Target, the molybdenum cofactor guanylyltransferase of Salinicola: MIDRSDVTGVLLAGGRGQRMGGVDKGWVSLDGVPLVQQALQRLAPQVGGIVISANRHIDRYRRLGYPVVVDSLPDYPGPLAGALGALHHVATSWILLAPVDMPWLPADLLSRLSNDLGESDIAVAHDGERLQPLVALIRSSLVEDLAQWLDAGGGKVVGWYARHRWCQVDFSDRSAQFVNLNTPEACERAERHRPGSIISRQEAPAQDRSAGRGGENLDE

Starting design, a 65-residue minibinder: MSYDELLDKFADELERFLDALFKFRKNGKPVKFGPDDDDEEGEQEFESADELERFFQEFLERRAR

Folding the sequences together gives this model.
């Protein structure tokens, strides 16, 4: 079992924002709250520290109270460049990646990835229909291999994972919590329909974070 | 072509293969899979995880030549 103090959460906010008309997705609001703040509310209780990977609005992200790193390879627009930048920054043995546009991450994300990790160096969430490559627990010692992969022109996330001992972890009982809000229409739909949860208004503090489940948050 | 180059070049096919394998293991029913670049003509039905794994390994080996 991996203790949360050995894990740095890495929130990937570095996209170009093209699907939302060039806006920074982290600052788009859902129910009156920026996506980045909602994602942090889910991720921060599960990890020992947070790093935000962003290439725009860096000062604005820093005002949330977390370190911000820029991509180590700014000419590579893919998420692995953001992961590399975070890996150079962190001192923990593991990072837990999550994208900024998933505001409803499961409260048991780390515990389930960690429990099913076995001897793997990478555990990736599978939502029952699709692999979620950007929701992954990754051993920090892989930093040099990632740098070499990107330097040699590699860019596909799953292609990099497949070089290592890795596993997929079943989250099909939480599939609605892996919705990406990557268009204005998706944000409107999300405001009308919250993912299944025992507590419909959720956003609870972390009192029930170890409860596991289809419903996350139970804290109110 | 090296194995690393194959993994990067065919990562999308790998991801679809892994989704099919995951669904087979979850549901226990035959699944259809094809490497998509050949449209639906390349889809086959697989009745075991071993068959699907062998098919995808052979797909990669053919591309390595």

The binder laid its first helix across a site built from helix, strand and loop. At one end, its D4, L7, D8 and D12 met the target's W149, R163 and a glycine-rich loop bearing K156. In the middle, binder L14, E15 and L18 covered the nonpolar target residues L131, V158 and W166. Farther along, binder D19, F22, K23 and K26 faced a more polar patch containing target H126, E129 and D170.

All structures and binding outcomes described here were computed, not measured. Each trial made replacements in the template, the best design up to that point.

## Trial 1: positions 11, 15 and 18

A11S, E15V and L18N left predicted affinity about the same. S11 added a hydrogen bond to the backbone of target G159, and N18 formed hydrogen bonds to target Q168 while staying against W166. The shorter V15 kept target V158 but lost L131, so gains and losses may have cancelled.

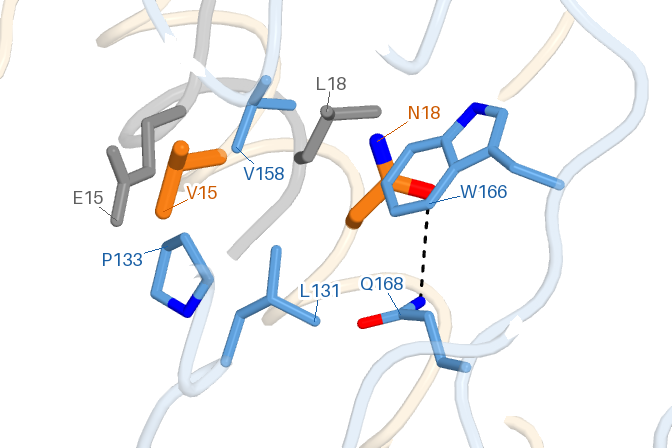
L18N and E15V near target L131, V158, W166 and Q168, with old side chains gray, new ones orange and target residues blue. Only one of the repeated predictions is pictured each time, with dashes for its possible hydrogen bonds; the text counts only contacts that most of the models share.

## Trial 2: positions 18, 19 and 26

With L18I, D19E and K26R, predicted affinity fell sharply. I18 still touched target W166, and E19 preserved the hydrogen bonds to target H126 and the L131 backbone. However, R26 lacked the lysine's salt bridge to target D170, and binder K23 lost its own to E129. Losing both charge pairs plausibly loosened this end of the helix.

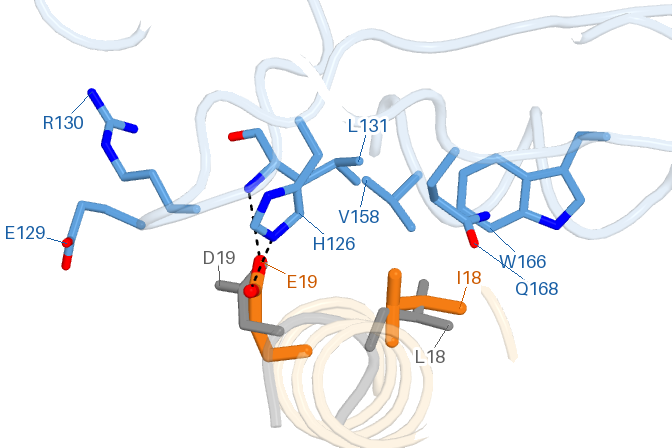
D19E and L18I with target H126, L131, W166 and Q168.

## Trial 3: positions 11 and 15

A11R and E15D were predicted to diminish binding greatly, and no reliable complex emerged. A11 had rested against target K156, where arginine would bring both bulk and a like charge. Aspartate may also have been too short to cover target L131 and V158 as E15 had.

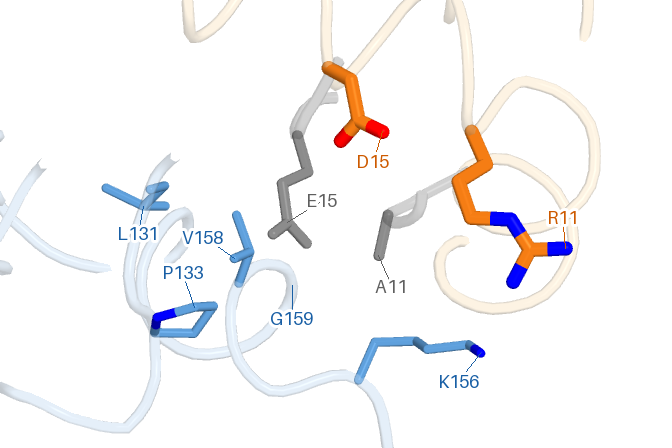
E15D and A11R with target L131, K156 and V158.

## Trial 4: positions 8 and 18

Predicted affinity rose with D8E and L18H. One methylene longer than aspartate, E8 retained the hydrogen bonds to the backbone of target G155 and K156 and added packing against G155. H18 stayed on target W166 and also touched and hydrogen-bonded to Q168, as suits a ring that is both flat and polar. Either replacement could have supplied the gain, and both entered the template.

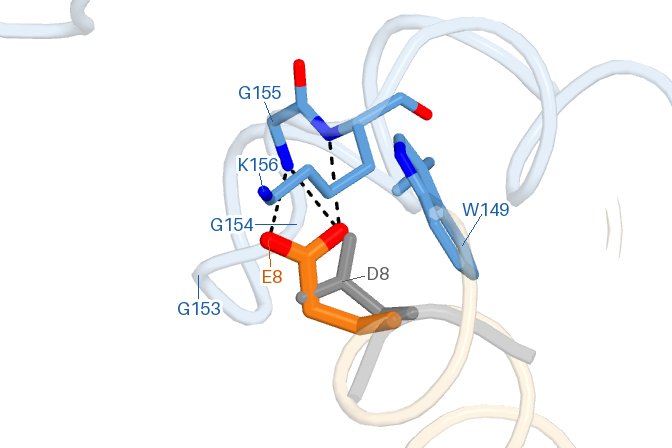
D8E beside target W149 and the loop from G153 to K156.

## Trial 5: positions 8 and 26

E8Q and K26R lowered predicted affinity. Q8 kept the backbone hydrogen bonds but lost the packing on target G155, and a neutral amide probably suited the surroundings of K156 less well than a carboxylate. R26 held the salt bridge to target D170 but no longer packed against it. Binder H18 also traded its side-chain contacts with Q168 for a backbone hydrogen bond.

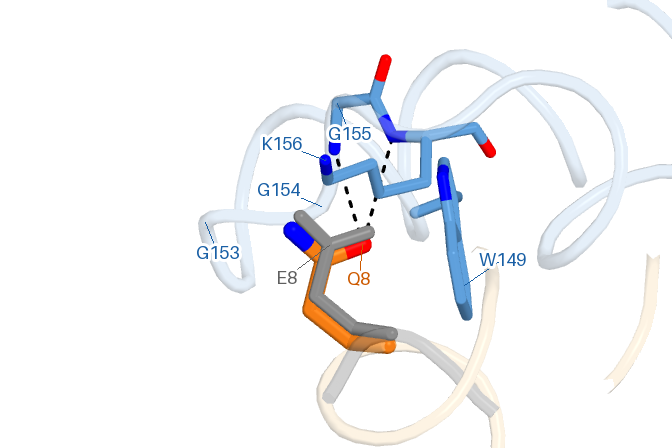
E8Q with target W149, G155 and K156.

## Trial 6: positions 7, 19 and 22

L7Y, D19Y and F22Q caused a steep fall in predicted affinity, leaving the binder's placement uncertain. L7 had fitted against target W149, G159, A162 and R163, perhaps too snugly for a tyrosine. The other replacements removed the carboxylate that bonded to target H126 and L131, and the ring that covered H126 and D170.

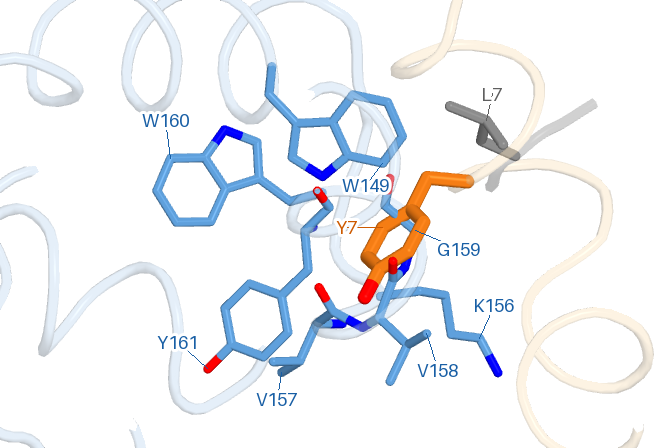
L7Y, laid onto the template's pose, near target W149 and G159.

## Trial 7: positions 14 and 19

L14R together with D19T was predicted to diminish binding severely, and no dependable pose was found. Arginine put a charge where leucine had covered the nonpolar target V158. Threonine, short and neutral, was probably unable to reproduce the hydrogen bonds from D19 to target H126 and L131.

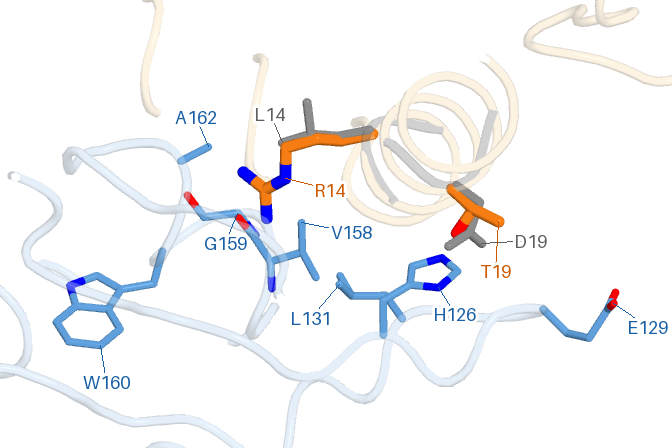
D19T and L14R, overlaid on the template's pose, with target H126, L131 and V158.

## Trial 8: positions 7, 11 and 15

Predicted affinity dropped far below the template's with L7I, A11L and E15P, and the complex could not be modelled with confidence. Proline lacks the amide hydrogen needed within a helix and may have distorted the stretch over target L131 and V158. Branched I7 beside target G159 and bulkier L11 beside K156 may also have fitted poorly.

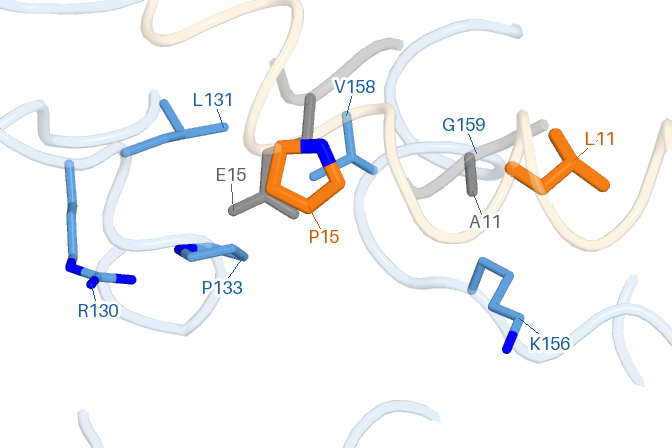
E15P and A11L with target L131, K156 and V158.

## Trial 9: positions 4, 7 and 15

D4Y, L7Q and E15M brought a large decline in predicted affinity. Y4 packed against target W149 and A152 but forfeited the salt bridge to R163, while polar Q7 only grazed the surface that leucine had covered. Binder H18 lost its side-chain contacts with Q168 too. M15 reached an additional target residue, P133, but the extra packing apparently could not offset these losses.

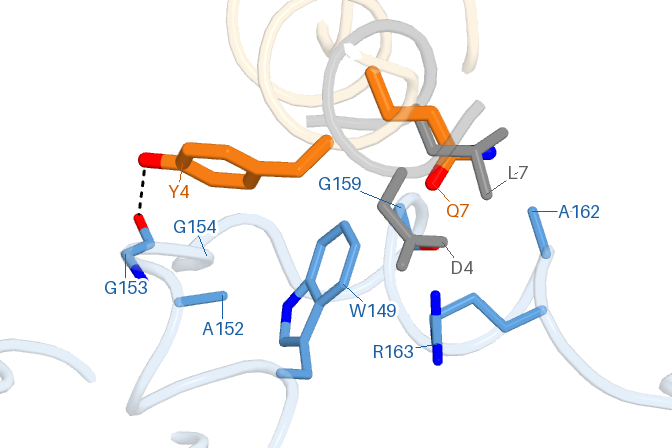
L7Q and D4Y with target W149, A152, G159 and R163.

## Trial 10: positions 8, 15 and 26

After E8Q, E15Q and K26V, predicted affinity fell heavily and no trustworthy pose remained. Three charges disappeared at once, including one beside target K156 and the partner of target D170. Since Q8 had still allowed a defined complex in trial 5, the other two replacements probably contributed.

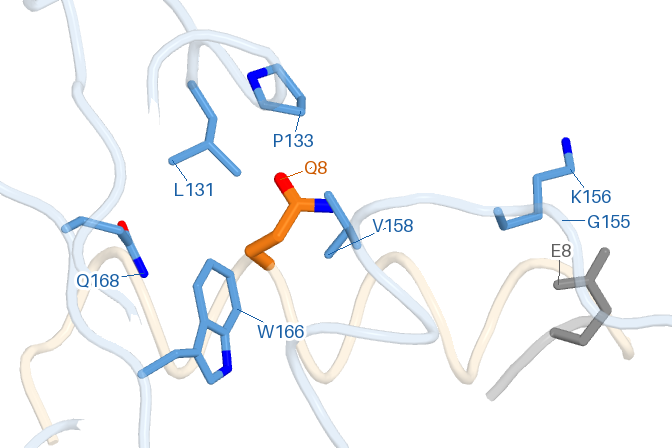
E8Q, placed on the template's pose, near target G155 and K156.

## Trial 11: positions 8, 14 and 18

E8D, L14F and H18F were predicted to diminish binding. The shorter D8 lost contact with target K156, and binder D12 lost its salt bridge to the same lysine. F14 made no lasting contact, whereas F18 spread over target V158, A162 and W166 but gave up the side-chain hydrogen bond to Q168. The larger rings may have shifted the helix.

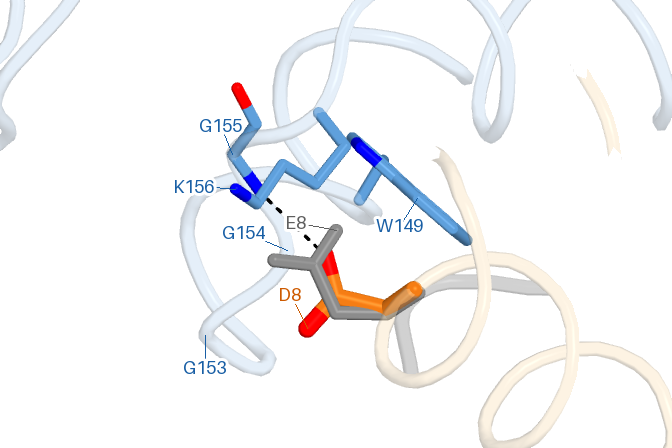
E8D with target W149, G155 and K156.

## Trial 12: positions 3, 24 and 40

Y3R, F24L and E40P were predicted to boost binding. Y3 had only brushed target A162, and none of the new residues touched the target consistently. Binder H18 gained a backbone hydrogen bond to Q168, but that bond had also appeared in poorer variants, so the contacts did not explain the gain. An effect on the binder's own fold was possible. All three replacements joined the template.

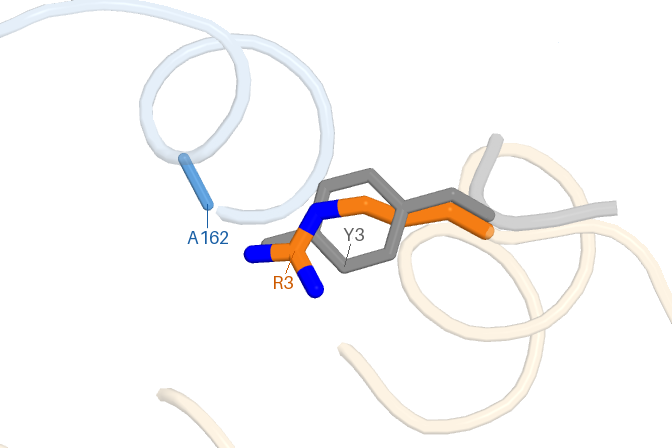
Y3R near target A162.

## Trial 13: positions 11 and 47

Predicted affinity held roughly steady with A11S and E47D. As in trial 1, serine stayed against target K156 and hydrogen-bonded to the G159 backbone, while here binder H18 lost its backbone bond to Q168. Position 47 lay in a loop without steady target contact. A small polar side chain thus seemed acceptable at position 11, and the template stood.

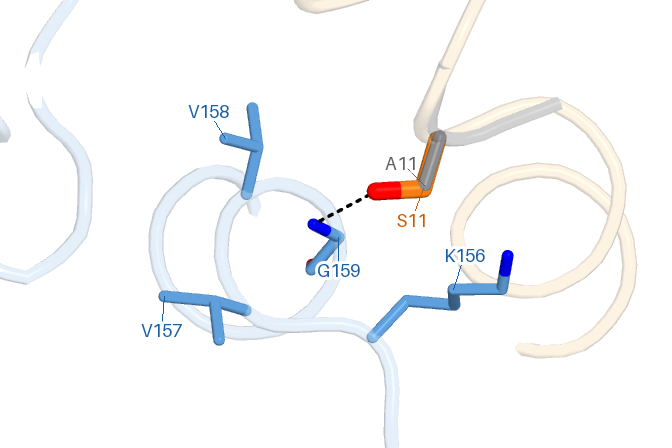
A11S with target K156 and G159.

## Trial 14: positions 35 and 37

P35A and D37E made no appreciable difference to predicted affinity. Both sat in a binder loop that had no persistent contact with the target before or after, which probably explained the tolerance.

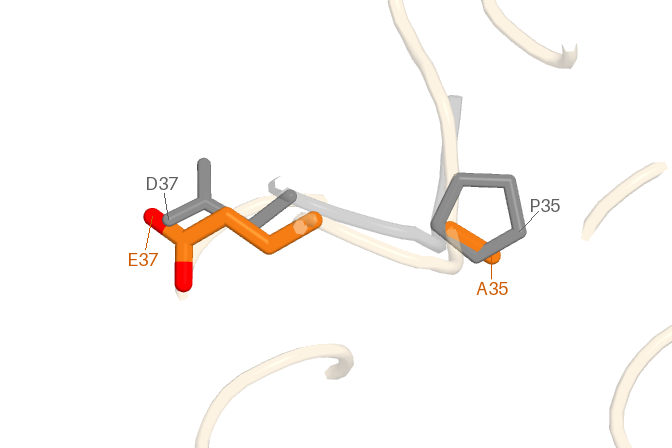
P35A and D37E, with no target residue close enough to be drawn.

## Trial 15: positions 14 and 26

L14S and K26E sent predicted affinity sharply down, with no credible binding pose. Serine removed most of the nonpolar surface that had covered target V158. Glutamate reversed the charge facing target D170, presumably turning a salt bridge into a repulsion.

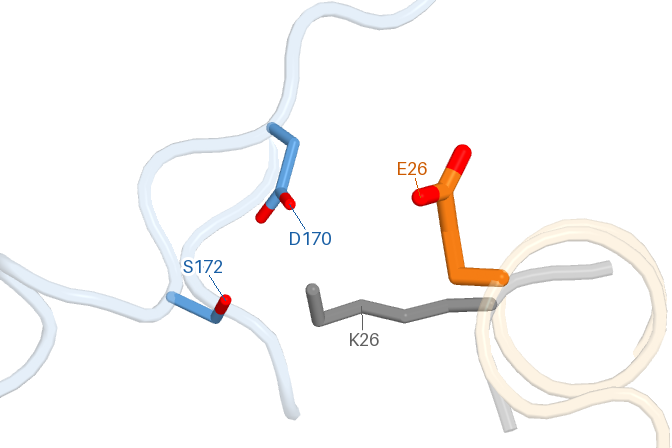
K26E near target D170 and S172.

## Trial 16: positions 4, 7 and 23

With D4V, L7F and K23Y, predicted affinity fell a long way and the pose became indeterminate. V4 and Y23 could not form the salt bridges their predecessors had made to target R163 and E129. F7 may also have been too large for the space beside target G159 and A162.

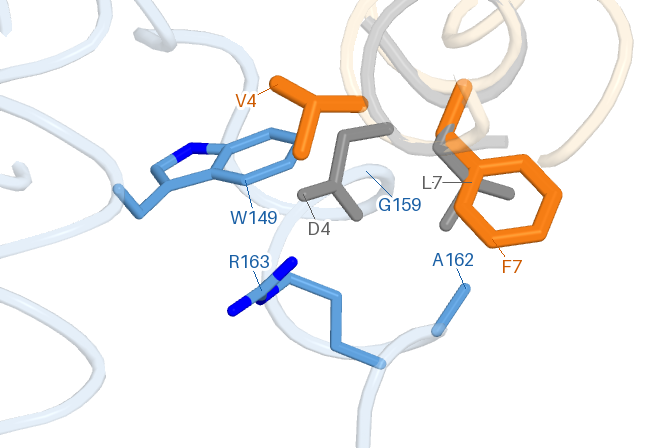
L7F and D4V, superimposed on the template's pose, with target W149, G159, A162 and R163.

## The resulting design

The best design came from trial 12 and carried Y3R, D8E, L18H, F24L and E40P. Its interface was modelled with confidence, and its predicted affinity was far above that of the start.

Final sequence: MSRDELLEKFADELERFHDALFKLRKNGKPVKFGPDDDDPEGEQEFESADELERFFQEFLERRAR

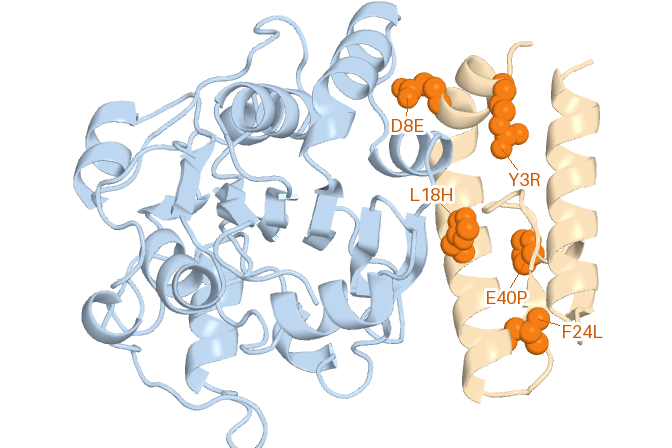
The final complex, with the target pale blue, the binder pale orange and side chains that differ from the start as orange spheres.

## What the target wants

The predictions favored one helical face with nonpolar contacts held between complementary charges. Binder L7 covered target G159 and A162, while L14 and the stem of E15 covered V158. Acidic D4 and D12 paired with target R163 and K156, and basic K23 and K26 with E129 and D170. The preferred combination included glutamate at position 8 for the glycine-rich loop, histidine at 18 for target W166 and Q168, aspartate at 19 for H126 and the L131 backbone, and phenylalanine at 22 over H126. Position 11 accepted a small residue, alanine or serine.

Designs fared worse in the predictions when they lost or reversed those charges, enlarged position 11, put polar or aromatic residues in place of L7 or L14, or introduced proline mid-helix. Because replacements always came in groups, these preferences remained inferences about any single position.